# Side-chain changes in a nanobody against a Rickettsiales InsH transposase-domain protein

The target was the transposase InsH N-terminal domain-containing protein from Rickettsiales.

Target sequence: MSEHQITMVSLDELVSTDHQYRRFKSLFNFKAVERELLVLETEANYKGYGTLRLFKCLLLQFMEDLSDRELECYLADSNAGKWFCDFALTKTTPDYSVFSKIRKKIGTNLLSKIFTNFGSVER

Starting nanobody, numbered sequentially rather than by an antibody scheme: QLQLVESGGGLVQPGGSLRLSCEASGFTSRINIMGWYRQAPGKQRELVAFIIRKGITIYADSVKGRFTISRDNAKNTVYLQMNSLRPEDTAIYYCAALAKYSNRFYPYWGKGTPVTVSS

Predicted complex (target, then binder):
Amino acid sequence: MSEHQITMVSLDELVSTDHQYRRFKSLFNFKAVERELLVLETEANYKGYGTLRLFKCLLLQFMEDLSDRELECYLADSNAGKWFCDFALTKTTPDYSVFSKIRKKIGTNLLSKIFTNFGSVER
Amino acid sequence: QLQLVESGGGLVQPGGSLRLSCEASGFTSRINIMGWYRQAPGKQRELVAFIIRKGITIYADSVKGRFTISRDNAKNTVYLQMNSLRPEDTAIYYCAALAKYSNRFYPYWGKGTPVTVSS
């Protein structure tokens, strides 16, 4: 009978250096949205997740074309998803209702940046 | 190659309704997000609404409760039902799509359909 072993590994080590999420995370200008997200902090501290982390969850949702329930399951099961959204490996990830609530609270100006930052409009 | 063709724009009185349609053709299986932007004379293009394939929607605050975006994935068509129209809704409305290809996102735009709300 084998024993369960505790492994001391960071999430950064569990996500390959070639993972597509590393490229997407480096391309998105999170500094452009951070100040506005801090203003919304009261609602976004729902269960202690923070507005920036929840915004990254919504970004992941759009990247992977997930419903709110699929996003809940994806974050619970995916090391790459947790890494992208800045969850610690052991931190409880949000349920689906958190995503719908934060989406309503994040203004449309911030959410429209998901489209423009990933799909750069050429002029 | 992805092409977007808008229809349904026109002239309408305040309080009236219009329904815009945008049909995508080409490599449509790669479309992740579809939506609408608008540009009034002398203003920058702004988001009106968008919808992902799974039905999650986002609306500009100025149109919430009046506009409804919907999507028919089988027809690769997005619709914008615009009710209770106001003069400030006057703009050229552009269909937009974001396609995911080789782990990159590529934007596509329609040519626009004009909407005028005037008494």

All structures were predicted, and every statement about binding was inferred from them without any measurement.

## Trial 1: I52E/F105P

Applied to the starting design, I52E/F105P was predicted to destabilize the complex severely. Binder I52 in CDR2 had rested against target F62, and binder F105 in CDR3 against target F24, M63 and F118. The variant could not be placed reliably. A charge beside an aromatic ring and the loss of a large hydrophobic side chain were both plausible causes.

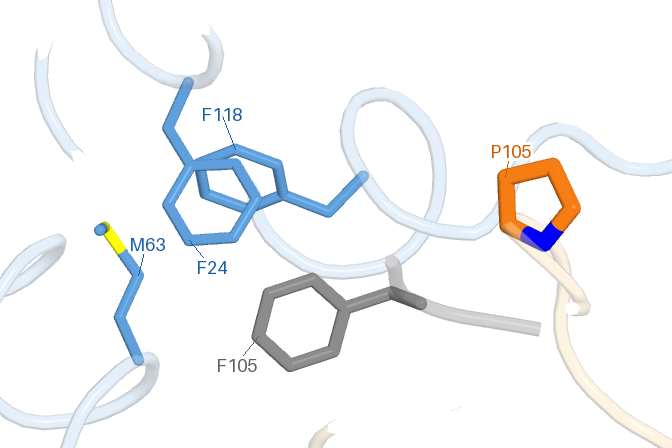
F105P overlaid on the earlier pose near F24, M63 and F118, with the old side chain gray, the new one orange and target residues blue. The close-ups each come from a single predicted structure, whose polar contacts are dashed; the text follows the consensus of the predictions, so the two can differ.

## Trial 2: K100R/R104D/F105R

The CDR3 changes K100R/R104D/F105R gave a predicted loss. Binder K100 had only grazed target Q20 and E64, while R104 lay against the like-charged target R23. Aspartate might have relieved that repulsion, but F105R put a charge where phenylalanine had met a hydrophobic patch. With no dependable pose, the new contacts remained unknown.

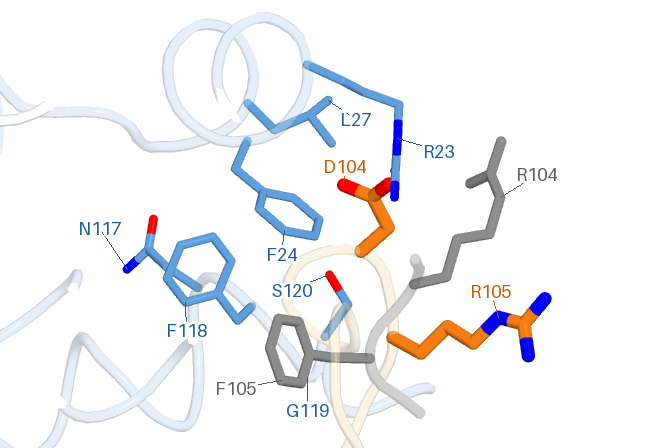
F105R and R104D overlaid on the earlier pose, with target R23, F24, L27 and F118.

## Trial 3: N32L/A97Y/R104W

With N32L/A97Y/R104W, the modelled interaction got stronger, and the variant became the current lead. Binder W104 lay against target R23 and L27, replacing a pairing of positive charges with a ring suited to both arginine and leucine. In CDR1, L32 gave up the asparagine's hydrogen bond to the target F62 backbone, while binder position 97 still only brushed target F115. The contacts pointed to tryptophan, although its effect was not isolated.

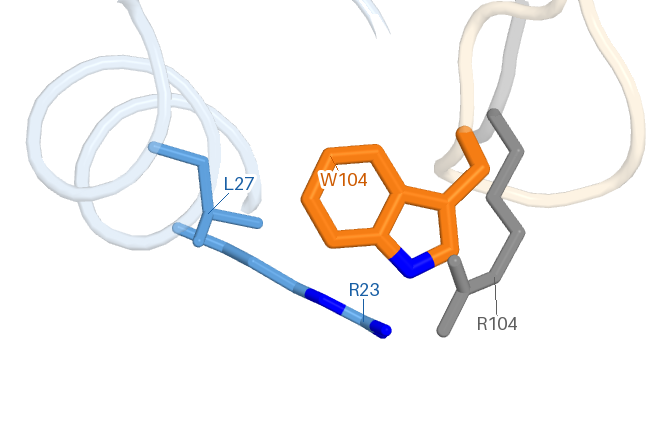
R104W beside target R23 and L27.

## Trial 4: A96M/Y97H/Y106V

A large predicted loss followed A96M/Y97H/Y106V. Of these CDR3 residues, only A96 had sat firmly against target F115; Y97 had skimmed it, and Y106 had no consistent partner. No reliable pose emerged. Methionine may have been too bulky for the space beside F115, though the other changes could have disturbed the loop.

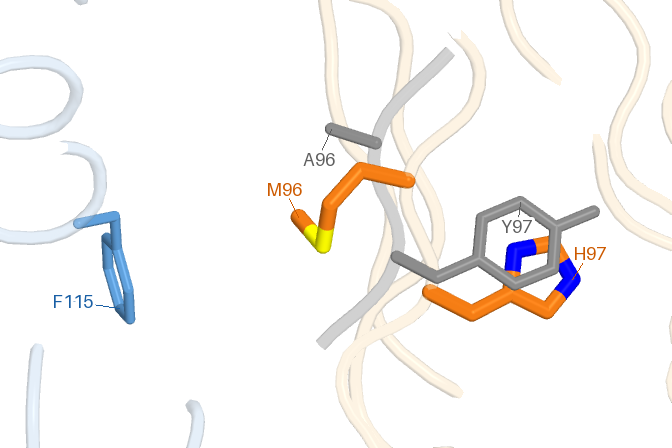
A96M and Y97H with target F115.

## Trial 5: L32N/Y101R/W104R

L32N/Y101R/W104R left the modelled interaction essentially unchanged, and the current lead was kept. Binder N32 hydrogen-bonded to the backbone of target F62 and M63, while R101 in CDR3 found no steady partner. Binder R104 lost target L27 and again approached R23, but formed a salt bridge with E122. These polar contacts may have offset the lost packing, suggesting that W104 was dispensable.

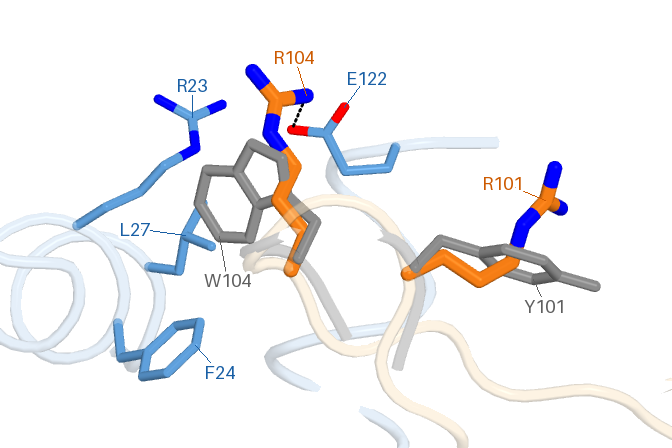
W104R and Y101R with target R23, F24, L27 and E122.

## Trial 6: L32R/Y108K

The modelled interaction got weaker with L32R/Y108K. Binder R32 reached target D65 without forming a salt bridge, and CDR3 position 108 had no stable contact before or after. Elsewhere, framework Y37 lost its hydrogen bond and packing with target S112, and binder A96 lost target F115. These losses suggested a shift in how the nanobody sat.

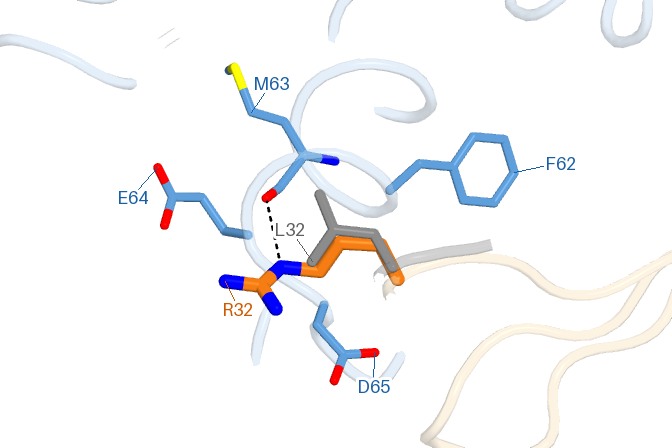
L32R near target F62, M63, E64 and D65.

## Trial 7: L32N/F105W

L32N/F105W was predicted to stabilize the complex and was carried forward. Binder W105 kept the phenylalanine's contacts with target F24, M63 and F118, extended to Q20 and Y21, and hydrogen-bonded to the M63 backbone. Binder N32 also bonded to that backbone, and K100 gained a salt bridge with target E64. Indole offers a broader surface than phenyl and an NH donor, which probably suited this site, although N32 may have shared the credit.

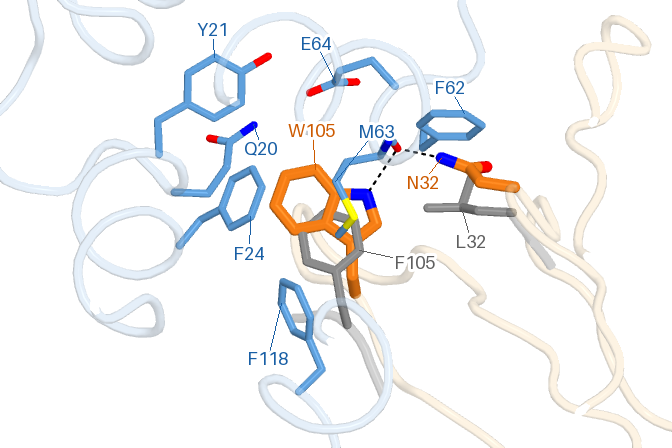
F105W and L32N with target Q20, Y21, F24, F62, M63 and F118.

## Trial 8: N32F/W105S

N32F/W105S produced a large predicted loss. Both replaced binder residues had hydrogen-bonded to the target M63 backbone, and the variant had no trustworthy placement. A phenylalanine side chain cannot donate such a bond, and serine was presumably too small to cover target F24, M63 and F118.

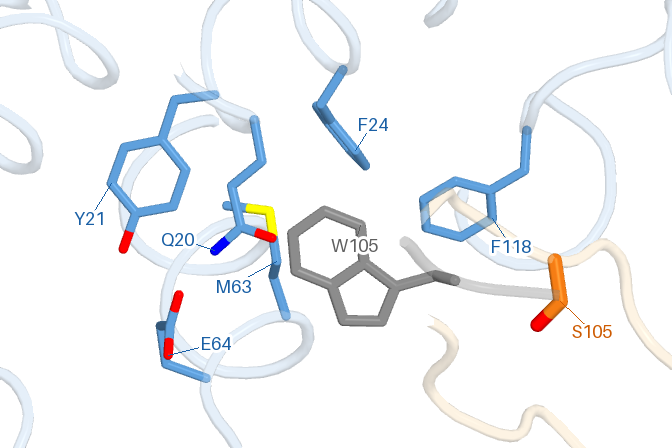
W105S with target Q20, Y21, F24, M63 and F118.

## Trial 9: I33V/W104R/W105R

After I33V/W104R/W105R, the modelled interaction was much weaker. In CDR1, the shorter V33 kept target F62 but lost F115, and binder R104 retained packing only with target R23. Binder R105 still bonded to the target M63 backbone but no longer covered Q20, Y21 or F24. That hydrogen bond was apparently insufficient once so much packing had gone.

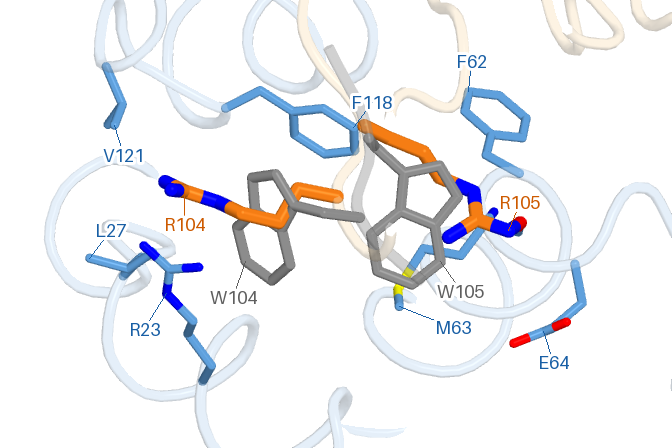
W105R and W104R with target R23, L27, M63 and F118.

## Trial 10: I52T/W104R

I52T/W104R brought a predicted gain and became the current lead. Binder T52 stayed against target F62 but left D65, while R104 exchanged the tryptophan's broad packing for contact with target R23 and E122. Binder R30 gained a salt bridge with target D65, and K54 reached target L66 and S67, although the backbones of binder R53 and K54 lost their bonds to D65. The smaller threonine may have let CDR2 resettle, but these mixed contacts did not clearly explain the gain.

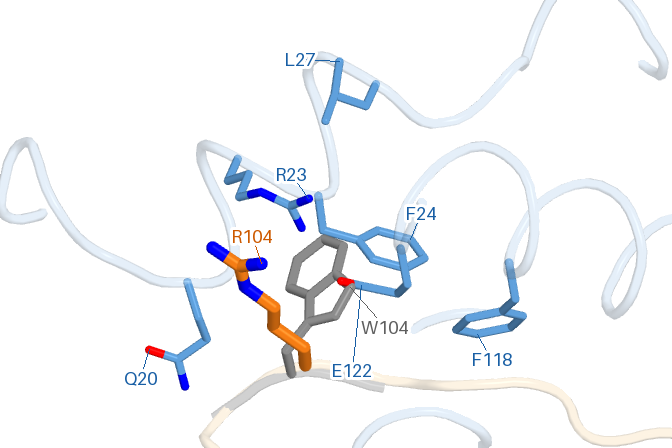
W104R with target Q20, R23, F24, L27, F118 and E122.

## Trial 11: G55R/Y97A/P107V

The combination G55R/Y97A/P107V strengthened the modelled interaction, and all three changes were retained. In CDR3, V107 added target F115 to the proline's contacts with F118 and G119. Binder R55 in CDR2 had no persistent partner, A97 remained marginal to F115, and R30 lost its salt bridge with target D65. Extra hydrophobic packing by valine was the most visible explanation, but it was not tested alone.

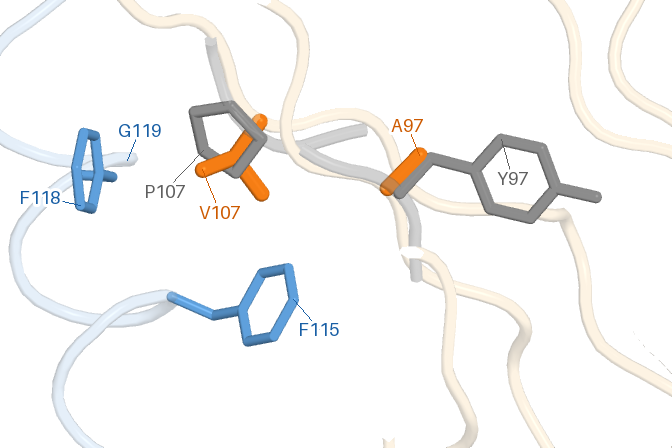
P107V and Y97A with target F115, F118 and G119.

## Trial 12: I33M/R104E

I33M/R104E was predicted to destabilize the complex greatly. Binder M33 still met target F62 and F115, while E104 formed a salt bridge with target R23 in place of the arginine's bridge with E122. Binder R30, N103 and Y106 lost their contacts with target D65, Q20 and E122, respectively. Glutamate may have been unwelcome near E122, or methionine may have fitted less well than branched isoleucine.

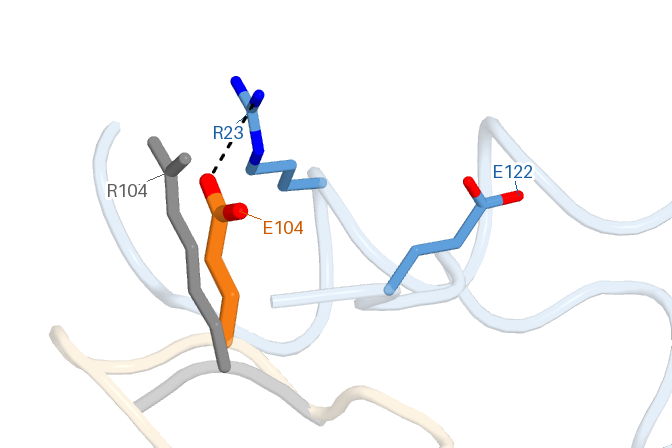
R104E with target R23 and E122.

## Trial 13: R53S/K54R/W105R

The predicted loss from R53S/K54R/W105R was large. In CDR2, S53 made a hydrogen bond to target D65 where arginine had made a salt bridge, while R54 preserved the bridge with target E70. Binder R105 took over the pairing with target E64 from binder K100, but lost target Q20, Y21 and F24. Reduced aromatic packing and the missing charge at binder position 53 could both have contributed.

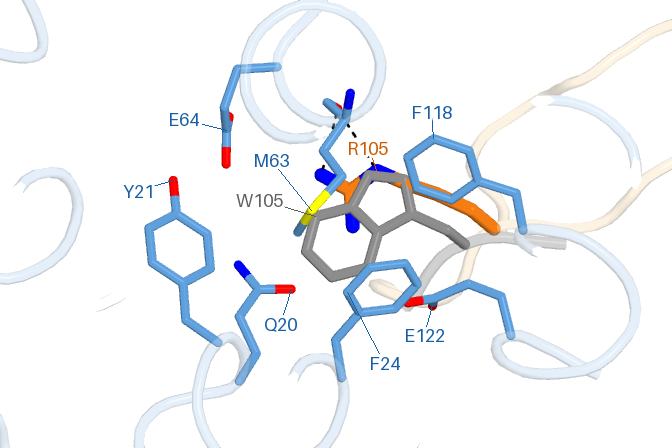
W105R with target Q20, Y21, F24, M63, E64 and F118.

## Trial 14: K54R/W105F/Y106L

K54R/W105F/Y106L made the modelled interaction far weaker. Binder F105 kept target F24, M63 and F118 but lost Q20, Y21 and the M63 hydrogen bond. Binder R54 still paired with target E70, and L106 touched target S120 as well as E122. New backbone bonds from binder F105 and V107 to target S120 suggested that CDR3 had slipped, perhaps for want of the indole.

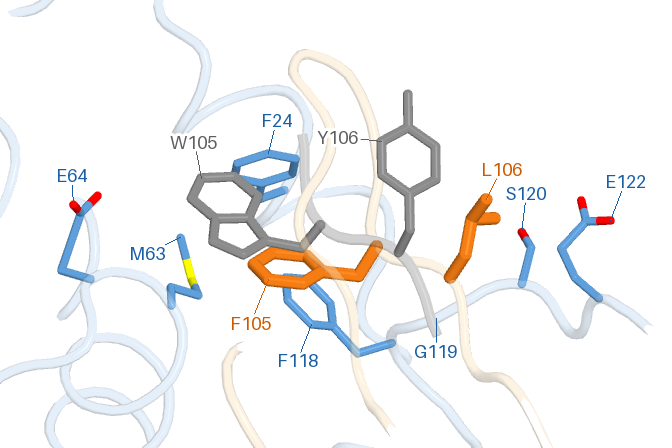
W105F and Y106L with target F24, M63, F118, S120 and E122.

## Trial 15: I33V/R53S/W105L

A predicted loss accompanied I33V/R53S/W105L. Binder L105 covered target F24, M63 and F118 without the tryptophan's reach or hydrogen bond. Binder S53 again gave up the salt bridge with target D65, though binder R30 formed one, and V33 touched target I114 alongside F62 and F115. These compensations may have limited the damage.

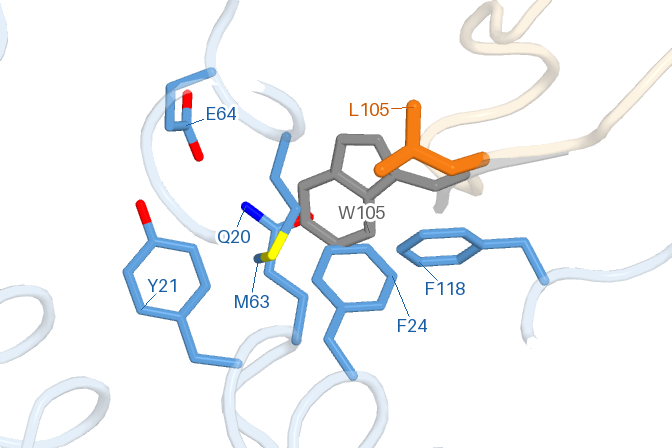
W105L with target Q20, Y21, F24, M63 and F118.

## Trial 16: N32H/T52V

N32H/T52V was predicted to destabilize the complex sharply. Binder N32 had bonded to the backbone of target F62 and M63, and T52 had leaned on F62. The variant yielded no dependable pose. Because valine resembles threonine in size, and isoleucine had been tolerated there, the bulkier histidine was the likelier cause, though this remained unresolved.

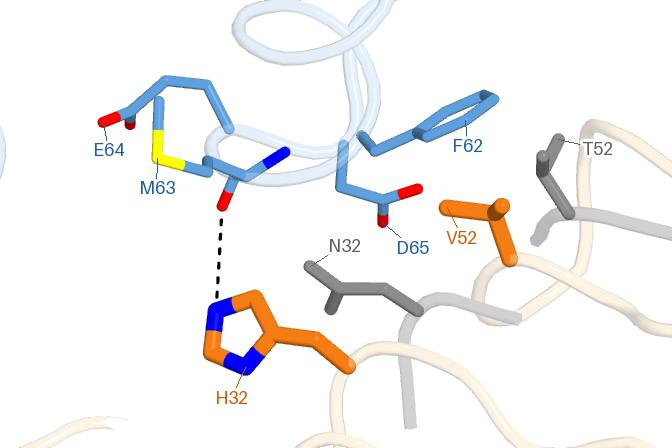
N32H and T52V with target F62, M63, E64 and D65.

## The final design and what the target favored

The best design came from trial 11. It differed from the start by I52T/G55R/F105W/P107V and showed a large predicted gain, with a confidently modelled interface.

Final sequence: QLQLVESGGGLVQPGGSLRLSCEASGFTSRINIMGWYRQAPGKQRELVAFITRKRITIYADSVKGRFTISRDNAKNTVYLQMNSLRPEDTAIYYCAALAKYSNRWYVYWGKGTPVTVSS

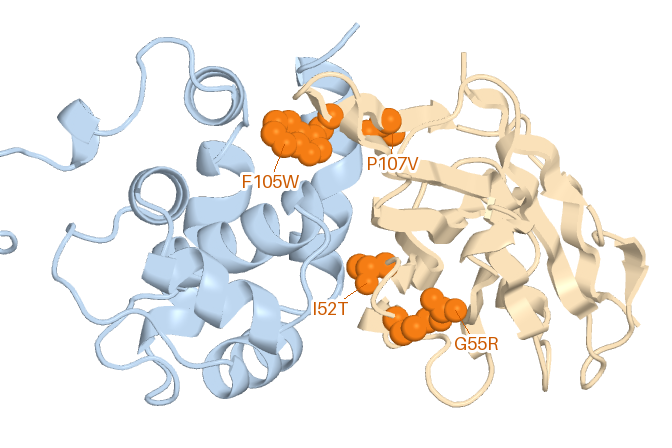
The final complex, with the target pale blue, the binder pale orange and side chains that differ from the start as orange spheres.

The predictions favored hydrophobic cover for the target's helices. Tryptophan at binder position 105 combined packing on target F24, M63 and F118 with a backbone hydrogen bond, and every variant that replaced it fared worse, although always alongside other changes. Binder I33, a small A96, L98 and V107, with framework Y37 and W109, surrounded target F115, while I33, F50 and T52 met target F62.

Around that core, the models favored polar and positive side chains: asparagine at binder position 32 for the target backbone, and binder R53, K54 and K100 for target D65, E70 and E64, respectively. Binder position 104, near the oppositely charged target R23 and E122, accepted arginine or tryptophan.

The changes to avoid, judged from combinations with predicted losses, were smaller or charged residues at binder position 105, acidic residues at 52 or 104, rings or arginine at 32, serine at 53 and added bulk at 96. A new salt bridge did not ensure a predicted gain when packing was lost around it.